Designing a minibinder for a Lauvirus DNA methyltransferase

The target is the N6 adenine-specific DNA methyltransferase, N12 class, from Lauvirus lau218.

Target sequence: MSNTNRTLEPKTRKNNIVFTPPKLANFIAEIIEHKKYKTILDPAIGAGHLIEPYKKDKYILGGDKYDIGGGADEFILNDIDAQEFNFSVEPDVIIMNPPFNGASGRRLFPEVFLKKIFDRYGYDKPVIMITGDNFLNNTRLSSKRRSWIKEKNIQITSIITLPLDVFEGVQFNTQVLFFNIDGIKPHYMY

Starting binder: MEKKKKWIAIKYSNGSFPIFDYIEADQDELKEAIDKSKEKAAEKYPDQKDYTVVLSSQPLKEEDLR

Nothing here was measured in the laboratory: all structures and all effects on binding are computed predictions.

The first variant combines V54G and L55M, and predicted affinity falls sharply. Both positions lie in the binder's fourth strand. In the starting design, V54 rests against target F75, while L55 touches target I76 and forms backbone hydrogen bonds with F75 and L77. The variant has no reliable placement on the target. Glycine may loosen this strand pairing, though the methionine could also contribute. The starting binder remains the working design.

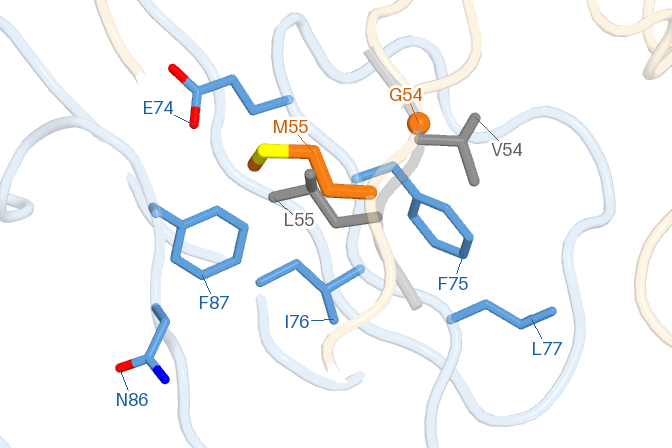
V54G and L55M near target F75, I76 and L77, with old side chains in gray, new ones in orange and target residues in blue. Each close-up shows one of several predicted models, with close polar atoms joined by dashes; the text goes by what most predictions agree on, which may be fewer bonds.

Next come K38D and R66P, which are expected to hurt a great deal. K38, in the binder's helix, only grazes target Y59, and the terminal R66 only grazes target D67. Such faint contacts hardly explain why the model can no longer place the binder convincingly. The loss of positive charge may matter, but neither replacement is tested alone, and both are dropped.

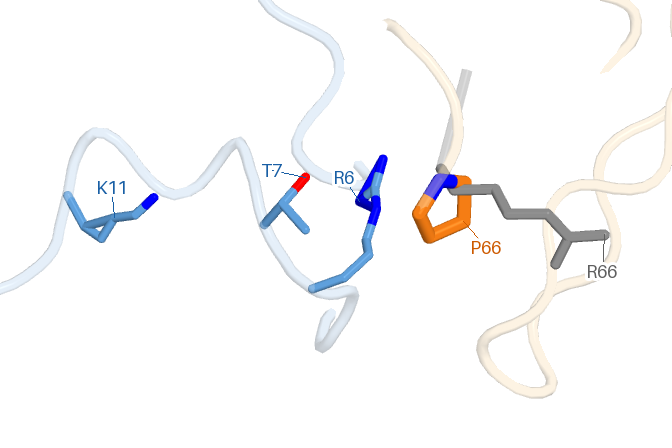
R66P, shown with target R6, T7 and K11.

With L55Y and L65A, the modelled interface deteriorates badly. L55 sits in the paired strand against target I76, and L65, in the binder's tail, brushes target D67 and L77. No dependable complex emerges. A tyrosine ring may be too bulky beside I76, although the shortened tail residue could share the blame. The working design is unchanged.

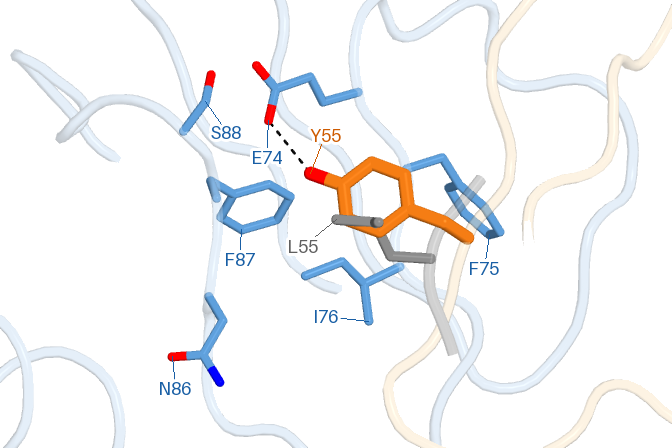
L55Y beside target I76, N86 and F87.

The following variant makes Q27H and L30M in the binder's helix, and predicted affinity rises. Q27 lay against target N86 and hydrogen-bonded to the backbone of F87; the histidine bonds to N86 instead. M30 keeps the leucine's contact with N86, and binder T52 now also rests on target A72. A polar residue next to a flexible, nonpolar one seems to suit this target loop, though the credit cannot be divided. This variant becomes the working design.

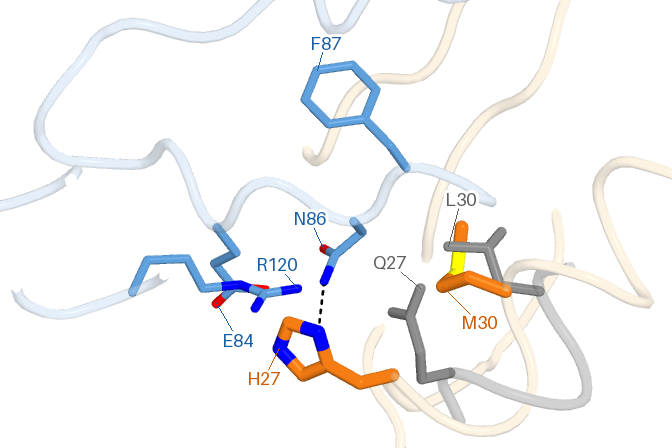
Q27H and L30M near target N86 and F87.

Adding E24I while restoring glutamine with H27Q is expected to help. Position 24, in the binder's third strand, has no lasting contact with the target as either residue. Q27 trades the histidine's hydrogen bond for contact with target S88 and V89. Binder M30 gains target S88, and L55 gains E74 and F87, while K31 and I34 lose S88 and K38 loses a hydrogen bond to Y59. Isoleucine favors strands and might steady the binder's fold, but this mixed exchange identifies no single cause. Both replacements are carried forward.

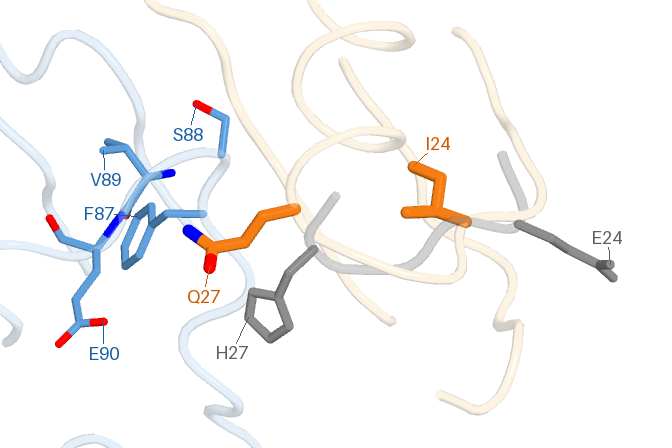
H27Q and E24I with target F87, S88 and V89, the previous binder laid onto the new pose.

P18E is made alone, and the modelled interface improves. Neither proline nor glutamate at this site in the binder's second strand holds a contact with the target, so the effect appears indirect. Proline lacks a backbone amide hydrogen, and removing it may allow a more regular sheet. Across the interface, binder Q27 regains its hydrogen bond to the target F87 backbone, K31 returns to S88 and I34 meets F87. Meanwhile Q27 and M30 leave target S88, and V53 stops resting on E74. The working design now carries P18E, E24I and L30M.

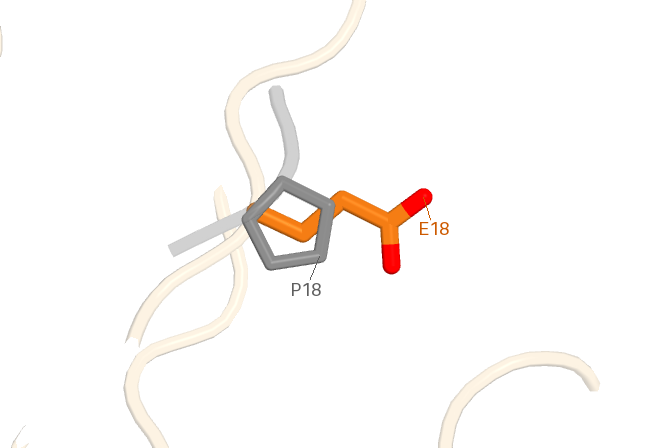
P18E, with no target residue close enough to be drawn.

When I34F is paired with L55Q, predicted affinity drops steeply. In the binder's helix, F34 keeps the isoleucine's contacts with target E74 and F87 but loses S88. Q55 preserves the strand pairing and the I76 contact, and gives up target F87 while gaining a hydrogen bond to N86. Added contacts from binder K4, K11 and S56 do not compensate. A polar amide may be a poor substitute for leucine beside I76 and F87, or the larger ring may fit badly. Neither is kept.

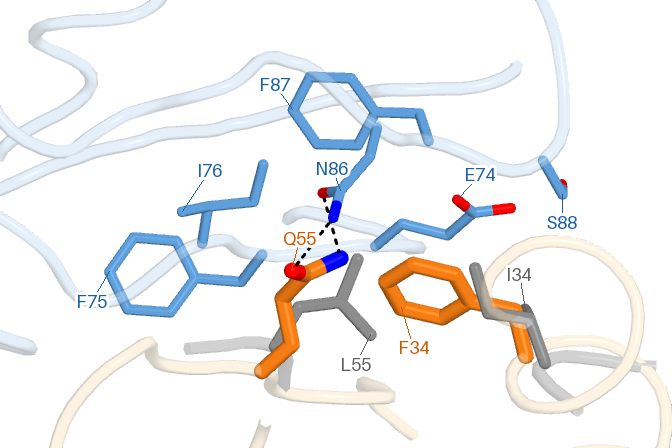
I34F and L55Q among target E74, I76, N86 and F87.

The single replacement K31Q is expected to hurt considerably. Lysine and glutamine at this helix position both lie against target S88, so the contacts do not explain the result. The lysine's charge or longer reach may matter, and K31 stays.

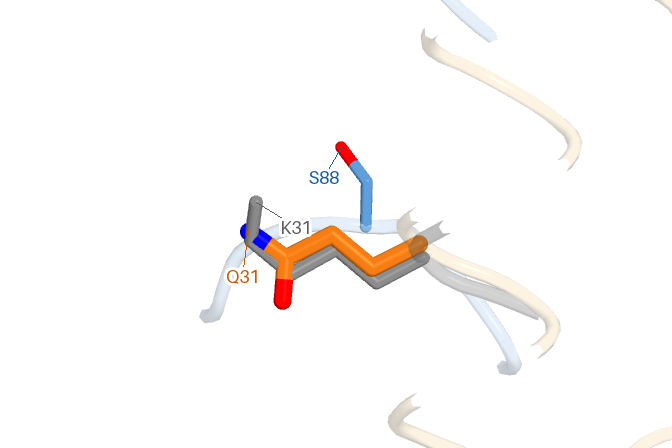
K31Q next to target S88.

Q27M and K31M together make the modelled interface deteriorate severely. Q27 had touched target N86 and bonded to the F87 backbone, and K31 had rested on S88. With methionine at both sites, the binder's position becomes uncertain. Nonpolar side chains plausibly match the exposed polar groups of this loop less well, and the pair is set aside.

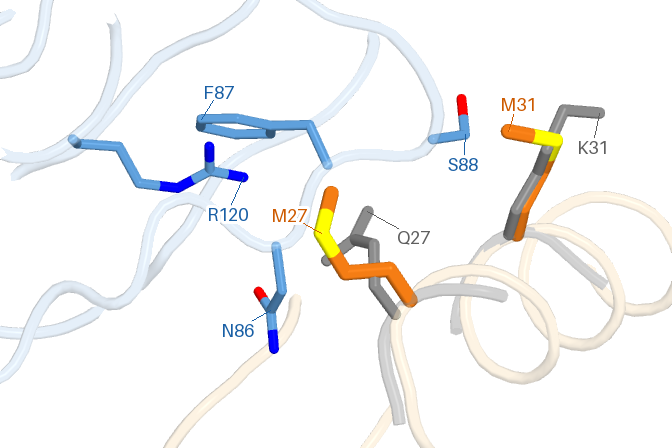
Q27M and K31M near target N86, F87 and S88, the variant laid onto the earlier design's pose.

With Q27N, predicted affinity is essentially unchanged. The shorter amide loses the hydrogen bond to the target F87 backbone and only skims N86 and R120. That particular bond therefore seems dispensable, at least when the side chain stays polar. The working design keeps glutamine.

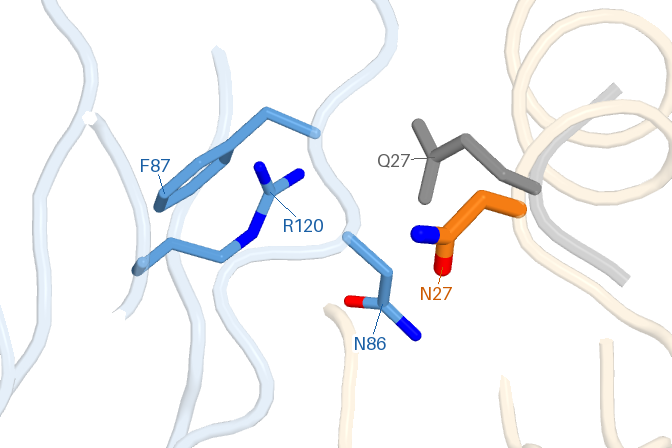
Q27N near target N86, F87 and R120.

Q27M is then tried by itself, and predicted affinity falls a long way. Methionine keeps neither of the glutamine's links to target N86 and F87, and binder L60 also loses target L77. Since asparagine gave up the hydrogen bond at no clear cost, the likelier problem is a nonpolar group in polar surroundings. This replacement is rejected, and it could account for much of the earlier double-methionine result.

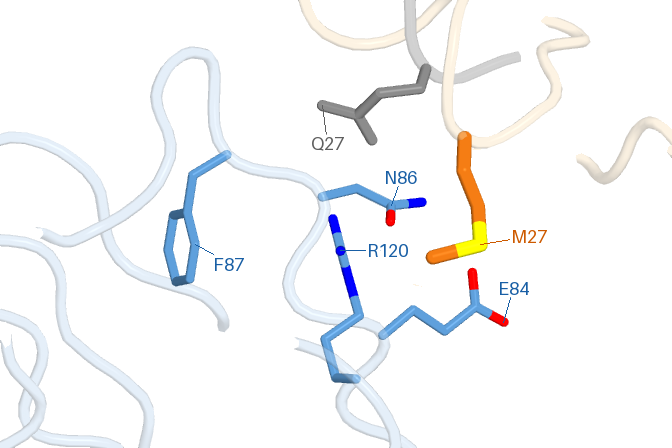
Q27M with target E84, N86, F87 and R120.

The combination of Q27I and S56E is expected to hurt greatly. Q27 had engaged target N86 and F87, while S56, in the binder's fourth strand, hydrogen-bonded to the target L77 backbone and to N78. The model finds no trustworthy arrangement for this variant. Isoleucine again makes position 27 nonpolar, and glutamate may be too long for the serine's close bonds. Either could be responsible, and neither is retained.

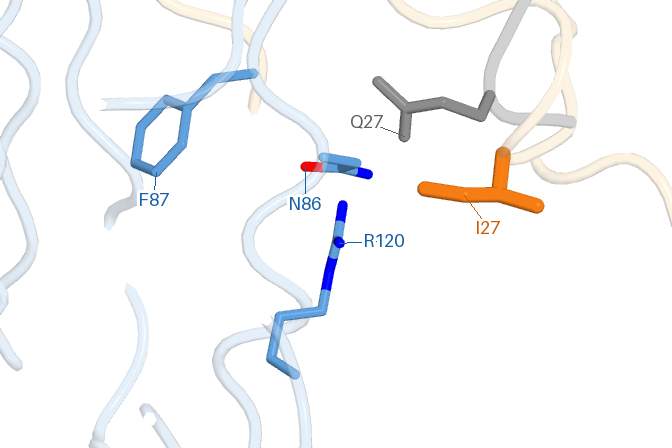
Q27I near target N86, F87 and R120, the variant laid onto the earlier design's pose.

Under M30F and L55V, the modelled interface deteriorates markedly. F30 still touches target N86, and V55 keeps the backbone pairing, but the valine no longer meets I76 or F87. The binder shifts, with I34 losing target F87 and L60 losing L77. Valine may be too short to fill the leucine's place, and the rigid ring at 30 may add to the displacement. M30 and L55 remain.

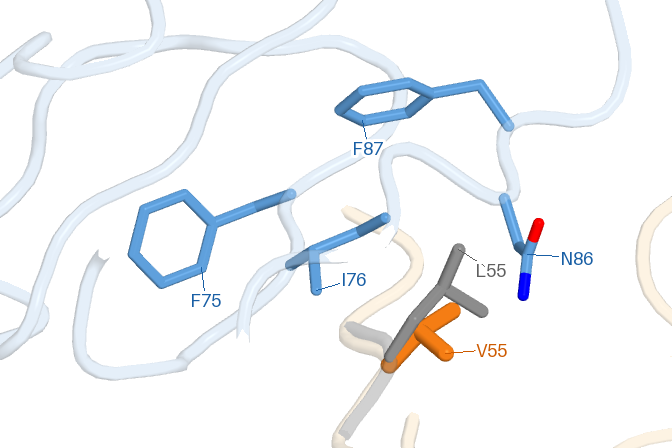
L55V beside target F75, I76 and F87.

For S56Y alone, predicted affinity plunges. The serine's hydrogen bonds to target L77 and N78 give way to a complex that cannot be modelled with any certainty. Tyrosine also has a hydroxyl, but carries it far from the backbone on a large ring. The site probably needs a small polar side chain, so serine stays.

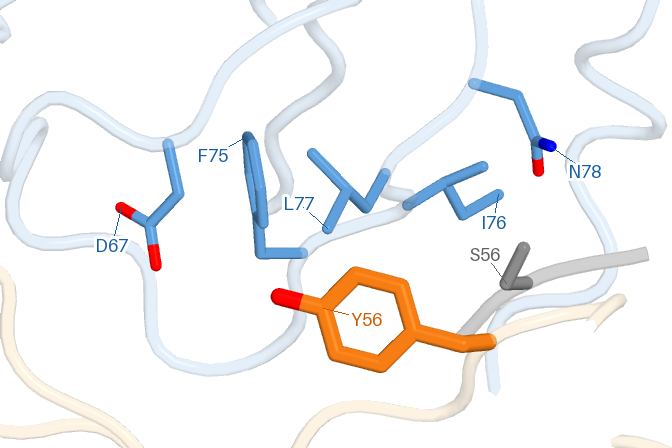
S56Y near target L77 and N78, the variant laid onto the earlier design's pose.

Another variant introduces I34D and L60I, which are expected to do substantial harm. Binder I34 had nestled against target E74, F87 and S88, and L60, in the loop after the fourth strand, covered L77. No credible binding arrangement remains. Aspartate would remove nonpolar surface from F87 and bring a negative charge near E74, making it the likelier culprit, though L60I is not tested separately. Both are discarded.

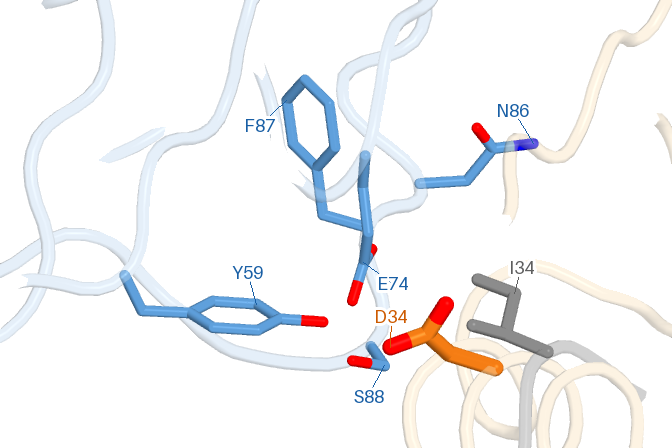
I34D near target E74, F87 and S88, the variant laid onto the earlier design's pose.

Predicted affinity also falls heavily with K6W and L55M. K6, in the binder's first strand, had formed a salt bridge with target E84, which tryptophan cannot make. L55 had fitted against target I76 and F87. The variant's placement is unresolved, and although L55M has now appeared twice with a large loss, it had a companion each time. The working design stands.

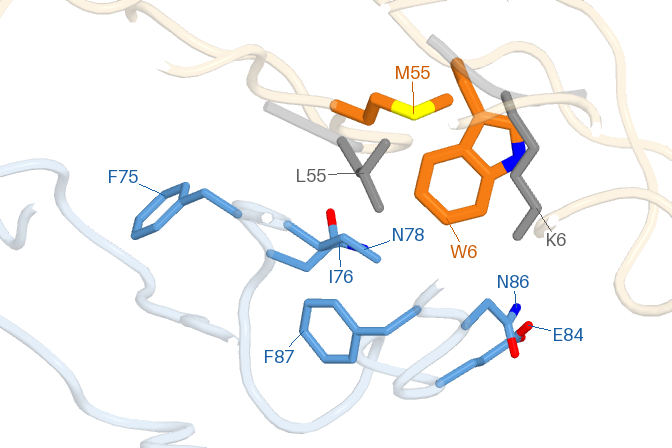
K6W and L55M near target I76, E84 and F87.

With Q27L and S57W, the modelled interface deteriorates a great deal. L27 makes only glancing contact with target F87. S57, just beyond the binder's fourth strand, had hydrogen-bonded to target N78 through both backbone and side chain; tryptophan leans on I76 instead. The K6 salt bridge to target E84 disappears, as do the contacts of M30 with N86 and I34 with E74. Trading polar groups for nonpolar bulk seems to unsettle the wider interface, and the pair is not adopted.

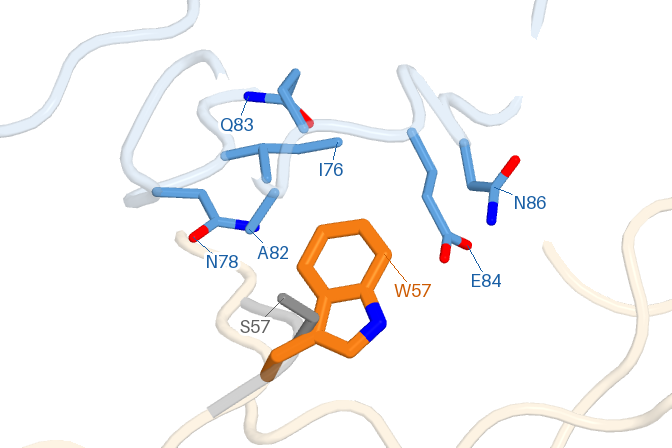
S57W near target I76, N78 and E84.

K6R preserves the positive charge, yet it is expected to hurt severely. Lysine formed a salt bridge with target E84, whereas the arginine variant has no well-defined position on the target. Charge alone does not explain this. The broader guanidinium group may fit poorly, and lysine is retained.

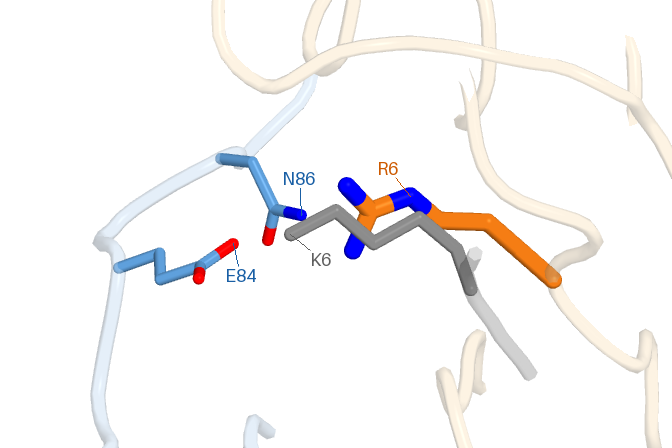
K6R near target E84 and N86, the variant laid onto the earlier design's pose.

The best design overall carries P18E, E24I and L30M. Its predicted affinity is far above that of the starting binder, and its interface is modelled with confidence.

Final binder: MEKKKKWIAIKYSNGSFEIFDYIIADQDEMKEAIDKSKEKAAEKYPDQKDYTVVLSSQPLKEEDLR

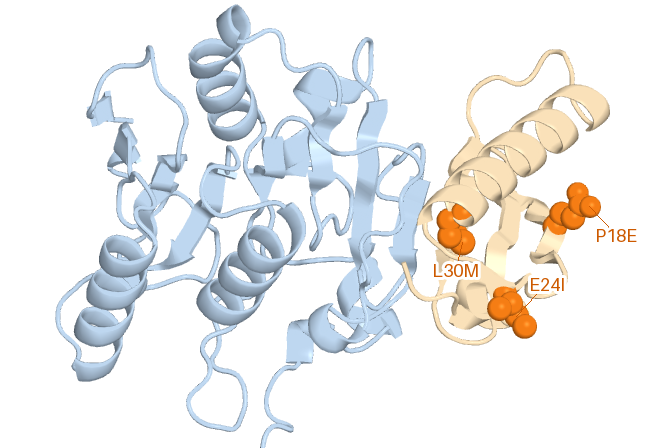
The whole final complex, with the target in pale blue, the binder in pale orange and the side chains that differ from the start as orange spheres.

The predictions favor a binder that pairs a strand with the target's backbone from D73 to L77, here through V53 and L55. Nonpolar side chains flank that pairing: binder L55 meets target I76 and F87, I34 meets F87, and V54 and L60 cover L77. Leucine is the safest choice at 55, although every alternative came with a second replacement. At the strand's end, small polar residues at 56 and 57 supply hydrogen bonds to target N78.

Along the target loop from N86 to S88, the predictions favor a polar residue at binder position 27, with glutamine and asparagine about equal, and lysine at 31. Methionine is accommodated at 30. Binder lysines also answer the target's acidic residues: K4 and K6 pair with E84, K11 with D67 and K38 with E74. Away from the interface, glutamate is preferred to proline at 18, and isoleucine at 24 may help, perhaps by supporting the fold.

The changes to avoid, on these predictions, are nonpolar residues at 27, bulk at 56, glutamine at 31 and even the conservative arginine at 6. Paired replacements add more tentative warnings against glycine in the paired strand, an acidic residue at 34 and a large ring at 57.